# Shaping an antibody Fv against ferredoxin

A proline, flanked by a cysteine and a valine, sits in a loop of ferredoxin, the target. Its rigid, nonpolar ring belongs to a site that also includes acidic loops and short stretches of helix and strand.

Target sequence: MIKYNILHYKEDCISCGACAAICPDFWEMDEEGMAHLKESHKVEDHWERQINSEDSRARNQEAAEACPVNIIKLQKID

Starting Fv: VH: QVQLVQSGAEVKKPGASVKVSCKASGYTFKKGYFNWMRQAPGQGLEWMGWIMPYNGDTKYADKFQGRVTFTLDTSISTAYMELSRLRSDDTAVYYCARNSEYRPAFAYWGQGTLVTVSS VL: DVVMTQSPLSLPVTLGQPASISCRSSQSLLSKKRARRIHWYLQKPGQSPQLLIYKVSKRDSGVPDRFSGSGSGTDFTLKISRVEAEDVGVYYCMQPYKMVITFGQGTKLEIK

Predicted structure:
């Protein structure tokens, strides 16, 4: 069931807002103007959230491709 | 390998417009941002704004709002900066720059385009 | 907008001696909860700017290890441990908060 993990290197965000505009169900801009992955938890130097649908994967892939600094990653979970 | 090649120097009269091109190669065109800066003779760098190739969004520095327009031609991997209603204090070298895919800073700069505005 | 203030603006240095350039951001701007995104560029005479240091302290590829960056809060420093002739030029700090870019005024480093 669990298919992908979304990784977000929030500390490197440049505050463009693209991810939140493209995928507002998953992404928001916090009070300091940094992008935040909703329902994520911090692991070391990044934030993580598991997703379990192709729709969620495709929408977050679009957000990742729009990120100008390449700080959103999608990893398949085996 | 990544190159930003700008159009050549221009001489303009006050009141005219100028359009500077910045052709990108060796880099995924739709990734990252094109930023435009200028540098007047003997002066520091001044940010003019950016355009995001992914969706065409722009941000213009307040000083240039209403006089500058950024556009793209994705078919030839080229960004454009057009500055209108030129004044003598617009005389400067104009630069395009992009971030790298792995650094949030401007890793790639064009060679610069001198625009001279004189009567 | 965030204002970046560099000092000194003119920096004559004897070859082989250290150099230090300061960059201060305006105090109305950056949260203590967010890491600063200060980058440093060098513009050699007659050339385009080139990236030296990104994210406060990380050297770009090919930048000699005599260059180092440090700082936190509102105060940031670029250091050159031993100045060489090729280091001549104007040094700029830059911040990209909320995608509104501002540069410091520049520090002209010259060999005296």
């Amino acid at each position: 069931m669990i298919k992908y993990n979304i990784l977000h290197y929030k500390e490197d965000c440049i505050s463009c807002g693209a991810c939140a505009a493209i995928c507002p169900d998953f992404w928001e801009m916090d009070e300091e103007g940094m992008a935040h992955l909703k329902e994520s938890h911090k692991v070391e130097d990044h934030w993580e959230r598991q997703i379990n649908s192709e729709d969620s994967r495709a929408r977050n892939q679009e957000a990742a491709e729009a990120c100008p600094v390449n700080i959103i990653k999608l990893q398949k979970i085996d | 390998q990544v190159q930003l090649v700008q159009s050549g120097a221009e001489v303009k009269k006050p009141g005219a417009s100028v359009k500077v091109s910045c052709k990108a190669s060796g880099y995924t065109f739709k990734k990252g941002y094109f930023n435009w800066m200028r540098q007047a003779p003997g002066q520091g760098l001044e940010w003019m704004g950016w355009i995001m190739p992914y969706n065409g969004d722009t941000k213009y520095a307040d000083k240039f709002q209403g006089r500058v327009t950024f556009t793209l031609d994705t078919s030839i991997s080229t960004a454009y900066m057009e500055l209108s209603r030129l004044r003598s204090d617009d005389t400067a070298v104009y630069y395009c720059a992009r971030n790298s895919e792995y650094r949030p800073a401007f890793a790639y700069w064009g060679q610069g385009t001198l625009v001279t505005v004189s009567s | 907008d965030v204002v970046m203030t560099q000092s000194p603006l003119s920096l004559p240095v004897t070859l082989g001696q250290p150099a230090s350039i300061s960059c201060r951001s305006s105090q109305s701007l950056l949260s203590k909860k967010r890491a600063r995104r200060i980058h440093w560029y060098l513009q050699k005479p007659g050339q385009s700017p080139q990236l030296l240091i990104y994210k406060v302290s990380k050297r770009d590829s090919g930048v000699p290890d005599r260059f180092s960056g440090s700082g936190s809060g509102t105060d940031f420093t670029l250091k050159i441990s031993r100045v060489e002739a090729e280091d001549v030029g104007v040094y700029y700090c830059m911040q990209p908060y909320k995608m509104v870019i501002t540069f410091g005024q520049g520090t002209k480093l010259e060999i005296k």

All structures and binding outcomes here come from computation, not measurement. Numbering runs sequentially along each chain, and binder residues are marked VH or VL. Each trial is compared with the parent, the best design so far. The starting Fv has no reliably modelled pose.

## Trial 1: VH K31H/Y33K and VL M99W

This variant is computed to bind more weakly. Neither it nor the parent docks reliably, so contacts cannot explain the loss. The parent stays.

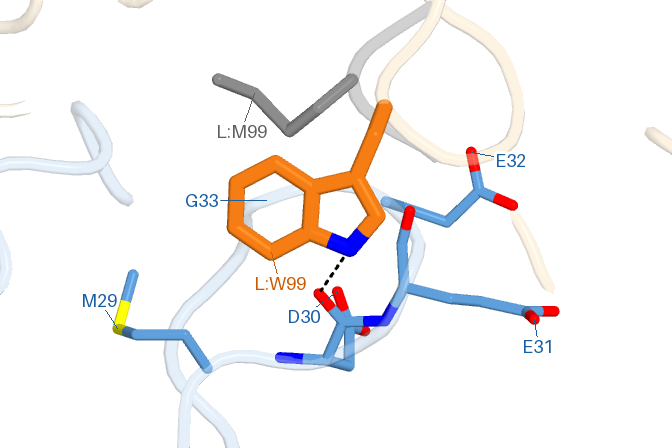
VL M99W near target M29 to G33, with the parent laid onto the variant's pose (old side chain gray, new orange, target blue). The close-ups each come from a single predicted structure, whose polar contacts are dashed; the discussion ignores those that don't recur across predictions.

## Trial 2: VH E101D/Y102F and VL S31N

These substitutions are predicted to enhance affinity and are kept. A defined pose emerges. In CDR-H3, VH D101 hydrogen-bonds to target N70, while VH F102 lies against target Y9, I71 and K73 and pairs its backbone with target V69. VL N31 only grazes target E32. Shedding a hydroxyl may suit the ring's largely nonpolar surroundings, but no substitution can take sole credit.

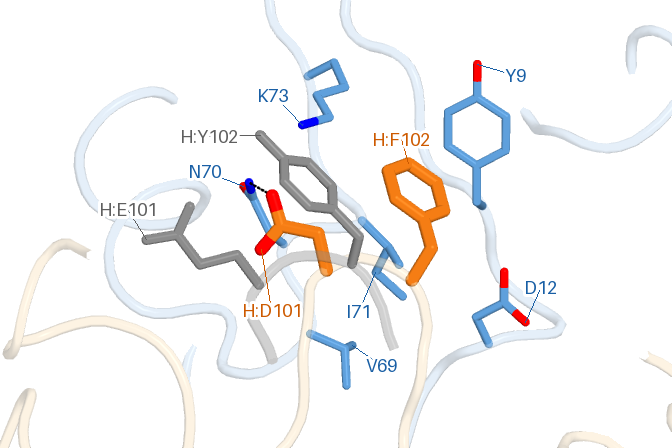
VH Y102F and E101D beside target Y9, V69, N70, I71 and K73.

## Trial 3: VH Y33K and VL K33R/R36G

The modelled effect is strongly destabilizing for binding, and the parent stays. The variant has no dependable pose. In the parent, VH Y33 rests on target I14 and P68, whereas the two VL positions make little or no contact. Putting a charge on that nonpolar patch is a plausible cause.

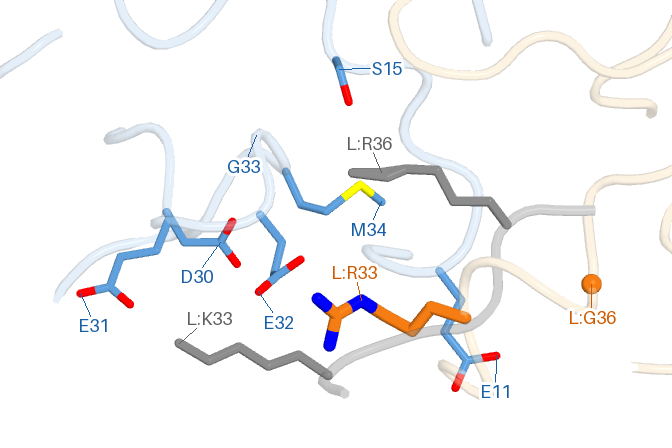
VL K33R/R36G laid onto the parent's pose, near target E11, D30, E31 and E32.

## Trial 4: VH F102S

Predicted binding worsens with VH F102S, which is dropped. The pose becomes uncertain. Serine could still form the backbone bond to target V69, so the loss probably reflects the missing ring against target Y9, I71 and K73.

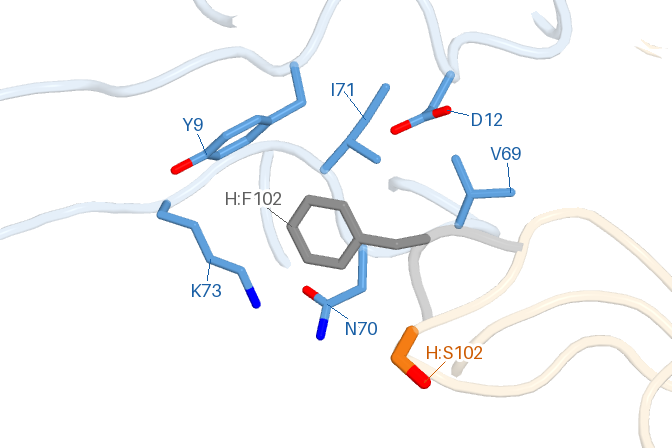
VH F102S laid onto the parent's pose, near target Y9, V69, I71 and K73.

## Trial 5: VH G32D/D101R

With this pair, the Fv is expected to bind far less tightly, so the parent stays. No reliable pose remains. VH G32 makes a backbone hydrogen bond with target P68 in the parent, an approach that may leave no room for aspartate. Arginine may likewise be too long to replace VH D101 against target N70.

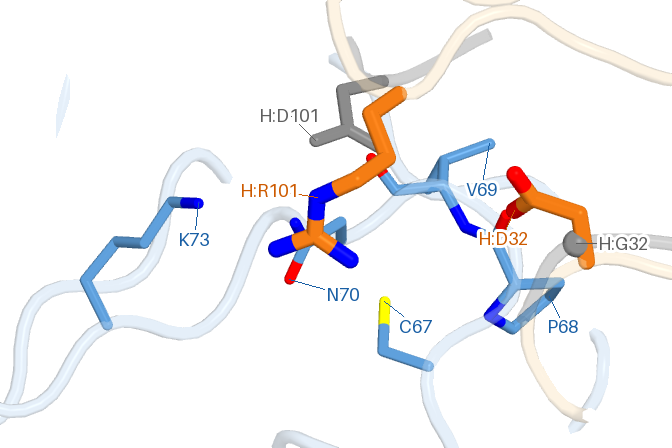
VH G32D/D101R laid onto the parent's pose, near target C67 to N70.

## Trial 6: VL K33E

Computed binding is about the same with VL K33E, and it is not adopted. The lysine skims target D30 and E32, and the glutamate skims target W47. So little contact may explain why reversing the charge hardly matters in this pose.

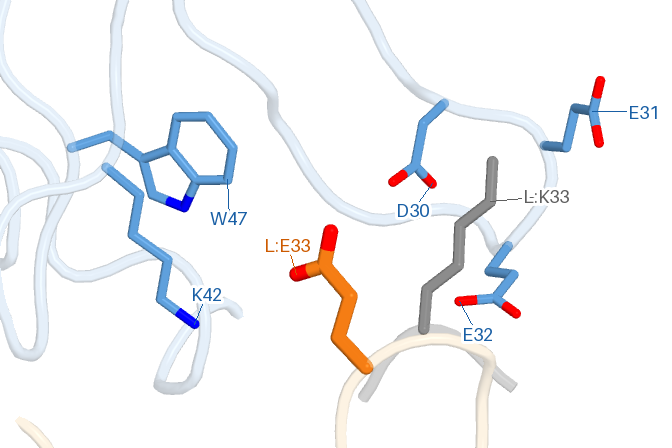
VL K33E near target D30, E32, K42 and W47.

## Trial 7: VH K31R/N99H and VL K33E/V56G

This variant is predicted to gain affinity and becomes the parent. The pose shifts. VH R31 lies along target E65, C67 and N70, replacing the lysine's hydrogen bonds to target A64 and N70. VH H99 trades a hydrogen bond to the target P68 backbone for packing against target I14 and V69. VL E33 now meets target K10 and forms a salt bridge with target K42, while VL position 56 makes no lasting contact before or after.

Elsewhere, VH Y33 moves from target I14 to C16, VH M52 leaves target C16 and P68, and VH P104 reaches target D12. The gain may belong to the whole rearrangement.

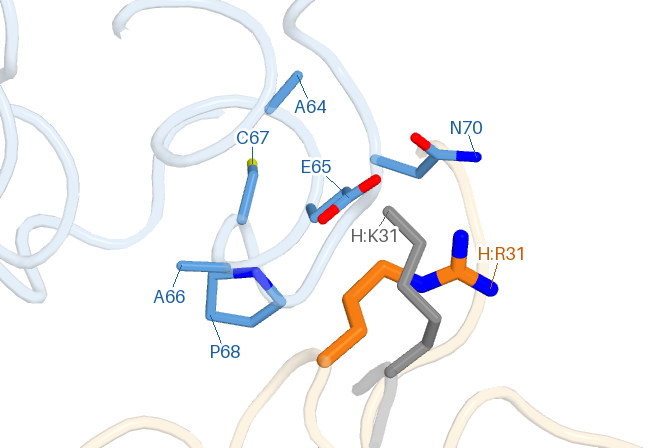
VH K31R beside target A64, E65, C67 and N70.

## Trial 8: VH P104I

VH P104I is modelled as strongly destabilizing for binding and is discarded. Proline rests against target D12, whereas the isoleucine variant cannot be placed reliably. Proline's constrained backbone probably helps hold CDR-H3 in shape.

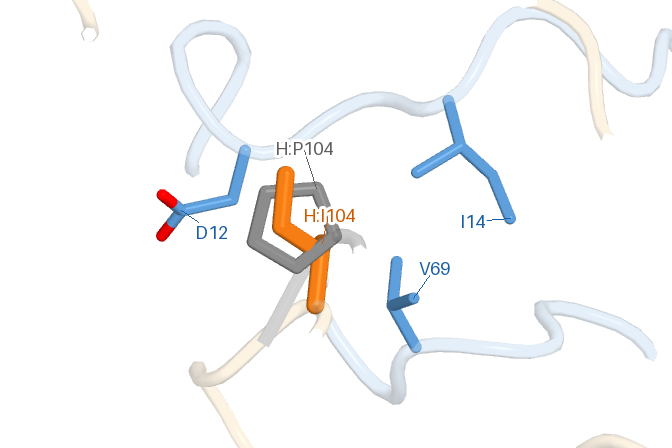
VH P104I near target D12, I14 and V69.

## Trial 9: VL K32S

Predicted binding improves with VL K32S, which is kept. Serine gives up a salt bridge with target E31 and packing on target E32, but retains the backbone hydrogen bond to E32 and adds another hydrogen bond to it. Target E11 now packs with VL E33 instead of VL A35 and K55. A short, well-placed hydroxyl seems worth more here than a flexible charge pair.

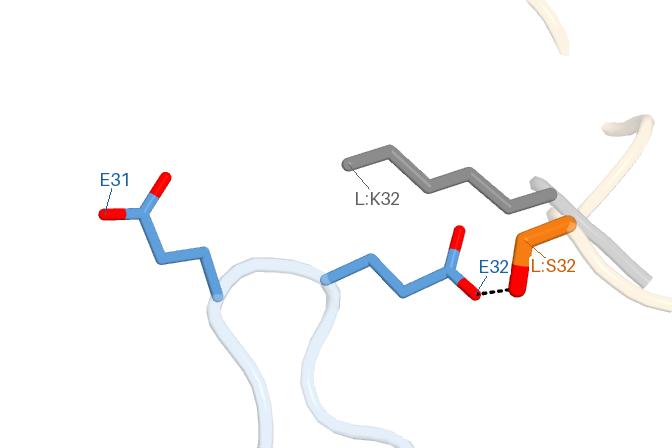
VL K32S beside target E31 and E32.

## Trial 10: VH Y33L and VL Y97L

With these substitutions, the Fv is expected to bind more tightly, and both carry forward. VH L33 keeps the tyrosine's contact with target C16 but not P68, and VL L97 loses a glancing touch on target E32. New contacts form nearby: VH G32 bonds to the target A66 backbone, VH M52 meets target A18, and VH Y54 packs against target E62. The smaller VH side chain may let these loops settle closer, although its effect is not isolated.

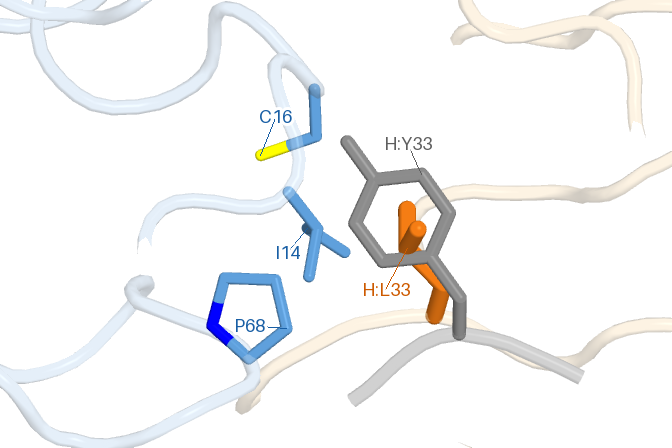
VH Y33L beside target I14, C16 and P68.

## Trial 11: VH M52L and VL R36N/V100P

Weaker binding is computed for this set, so the parent stays. VH M52 spans target C16 and A18, but leucine reaches only A18, leaving C16 to VH W50. Contacts also lapse between VH G32 and target A66, VH H99 and target P68, and VL E33 and target E11. Neither substituted VL position holds the target. Leucine's shorter reach or a proline-induced change in CDR-L3 could be responsible.

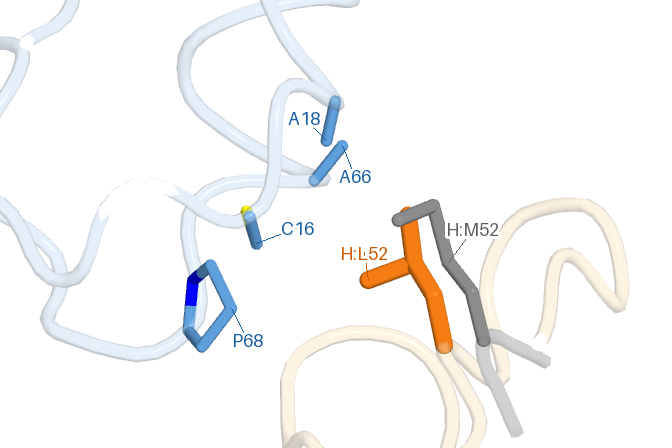
VH M52L near target C16, A18, A66 and P68.

## Trial 12: VL K55Y

VL K55Y is predicted to lower affinity sharply and is dropped. The lysine forms salt bridges with target E11 and D12, and with tyrosine the pose is no longer trustworthy. This acidic pair apparently needs a positive partner.

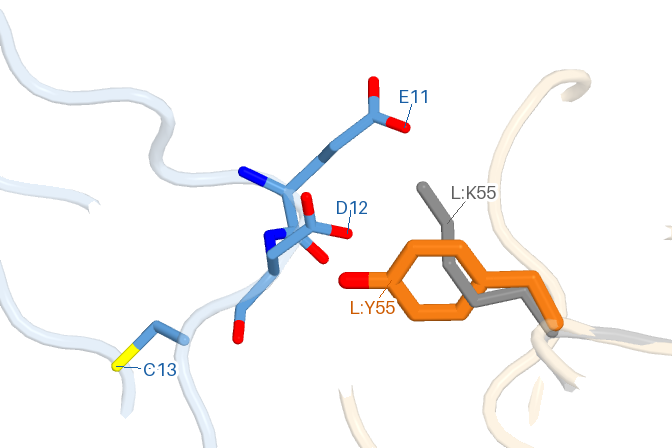
VL K55Y laid onto the parent's pose, near target E11, D12 and C13.

## Trial 13: VH P53A and VL R34G/R36N

The modelled effect is stabilizing for binding, and this variant becomes the parent. None of these positions touches the target consistently, before or after, but VL N31 gains a hydrogen bond to the target E11 backbone. The benefit is presumably indirect, perhaps through a relaxed CDR-L1.

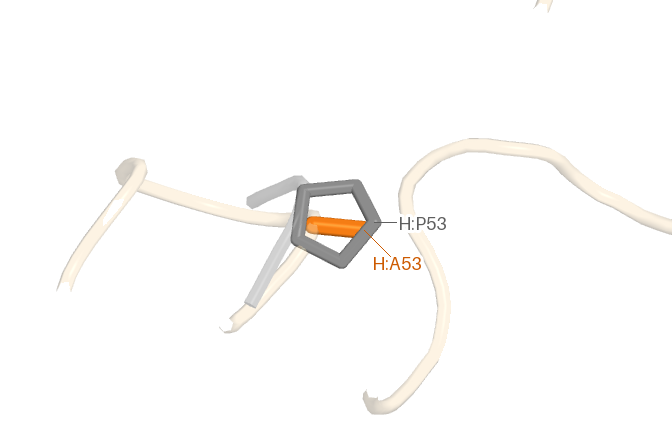
VH P53A, with no target residue close enough to draw.

## Trial 14: VH D101E and VL S32N/K55R/M99I

Predicted binding worsens greatly, and the parent stays. VH E101 loses the hydrogen bond to target N70, and neighbouring VH F102 loses target Y9, V69 and I71. The VL changes look milder: N32 keeps its backbone bond to target E32, R55 keeps the salt bridges to target E11 and D12, and I99 exchanges target I14 for S15 while holding C16. Glutamate's extra methylene may dislodge CDR-H3, though the other substitutions could contribute.

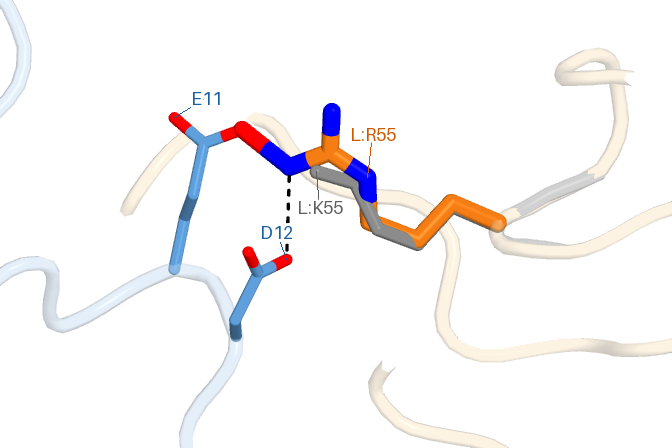
VL K55R beside target E11 and D12.

## Trial 15: VH S100Y/D101S and VL A35G/K98S

This variant is expected to bind less tightly and is set aside. VH S101 preserves the contacts with target N70, and VH Y100, like the serine it replaces, only brushes target P68 and V69. VL G35 loosens the packing on target E11, and VL S98 loses the lysine's faint contacts. These small differences do not clearly explain the result.

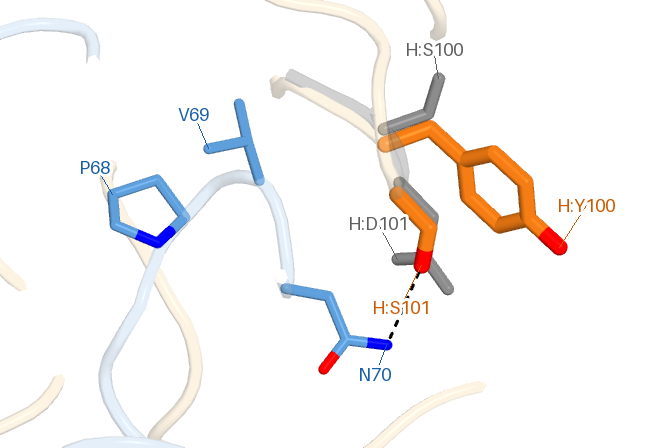
VH S100Y/D101S near target P68, V69 and N70.

## Trial 16: VH Y54K and VL E33Y

Weaker binding is computed for this pair, and the parent stays. VH K54 still touches target I22 and A66, and replaces tyrosine's hydrogen bond and packing at target E62 with a salt bridge. VL Y33 engages target K10 and M34 but gives up E11, W47 and the K42 salt bridge. VL N31 also loses target E11 and M34, so disruption of CDR-L1 may outweigh the new contacts.

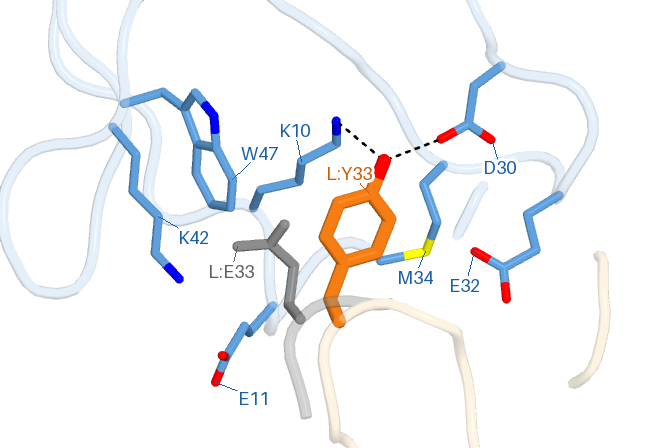
VL E33Y among target K10, E11, M34, K42 and W47.

## What ferredoxin wants from a binder

The best design comes from trial 13. It carries VH K31R/Y33L/P53A/N99H/E101D/Y102F and VL S31N/K32S/K33E/R34G/R36N/V56G/Y97L, and is predicted to bind far better than the start, with a confidently modelled interface.

Final Fv: VH: QVQLVQSGAEVKKPGASVKVSCKASGYTFKRGLFNWMRQAPGQGLEWMGWIMAYNGDTKYADKFQGRVTFTLDTSISTAYMELSRLRSDDTAVYYCARHSDFRPAFAYWGQGTLVTVSS VL: DVVMTQSPLSLPVTLGQPASISCRSSQSLLNSEGANRIHWYLQKPGQSPQLLIYKGSKRDSGVPDRFSGSGSGTDFTLKISRVEAEDVGVYYCMQPLKMVITFGQGTKLEIK

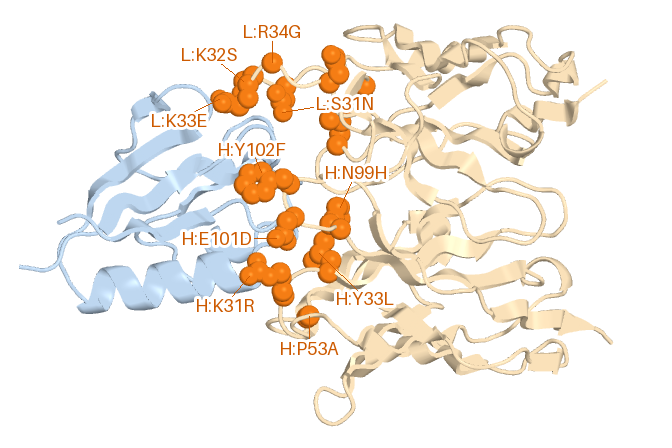
The final complex, with the target pale blue, the binder pale orange and side chains that differ from the start as orange spheres.

Around the target's P68 loop, the predictions favor nonpolar packing combined with hydrogen bonds. VH F102 supplies a ring for target Y9, I71 and K73, VH L33 and H99 cover target P68, and VH R31 and the short VH D101 bond to target N70. On the helices, VH G32 approaches target A66, VH M52 reaches target A18, and VH Y54 spans target I22 and E62.

On the acidic loops, they favor a positive VL K55 at target E11 and D12, a rigid VH P104 at target D12, and a small polar VL S32 at target E32. VL R37 also pairs with target E32, VL E33 pairs with target K42, and VL M99 covers target I14 and C16.

Single substitutions give the firmest support to VH F102 and P104 and to VL S32 and K55. Grouped substitutions suggest, less certainly, avoiding charged residues at VH 32 and 33, longer side chains at VH 101, and a bulky ring at VL 33.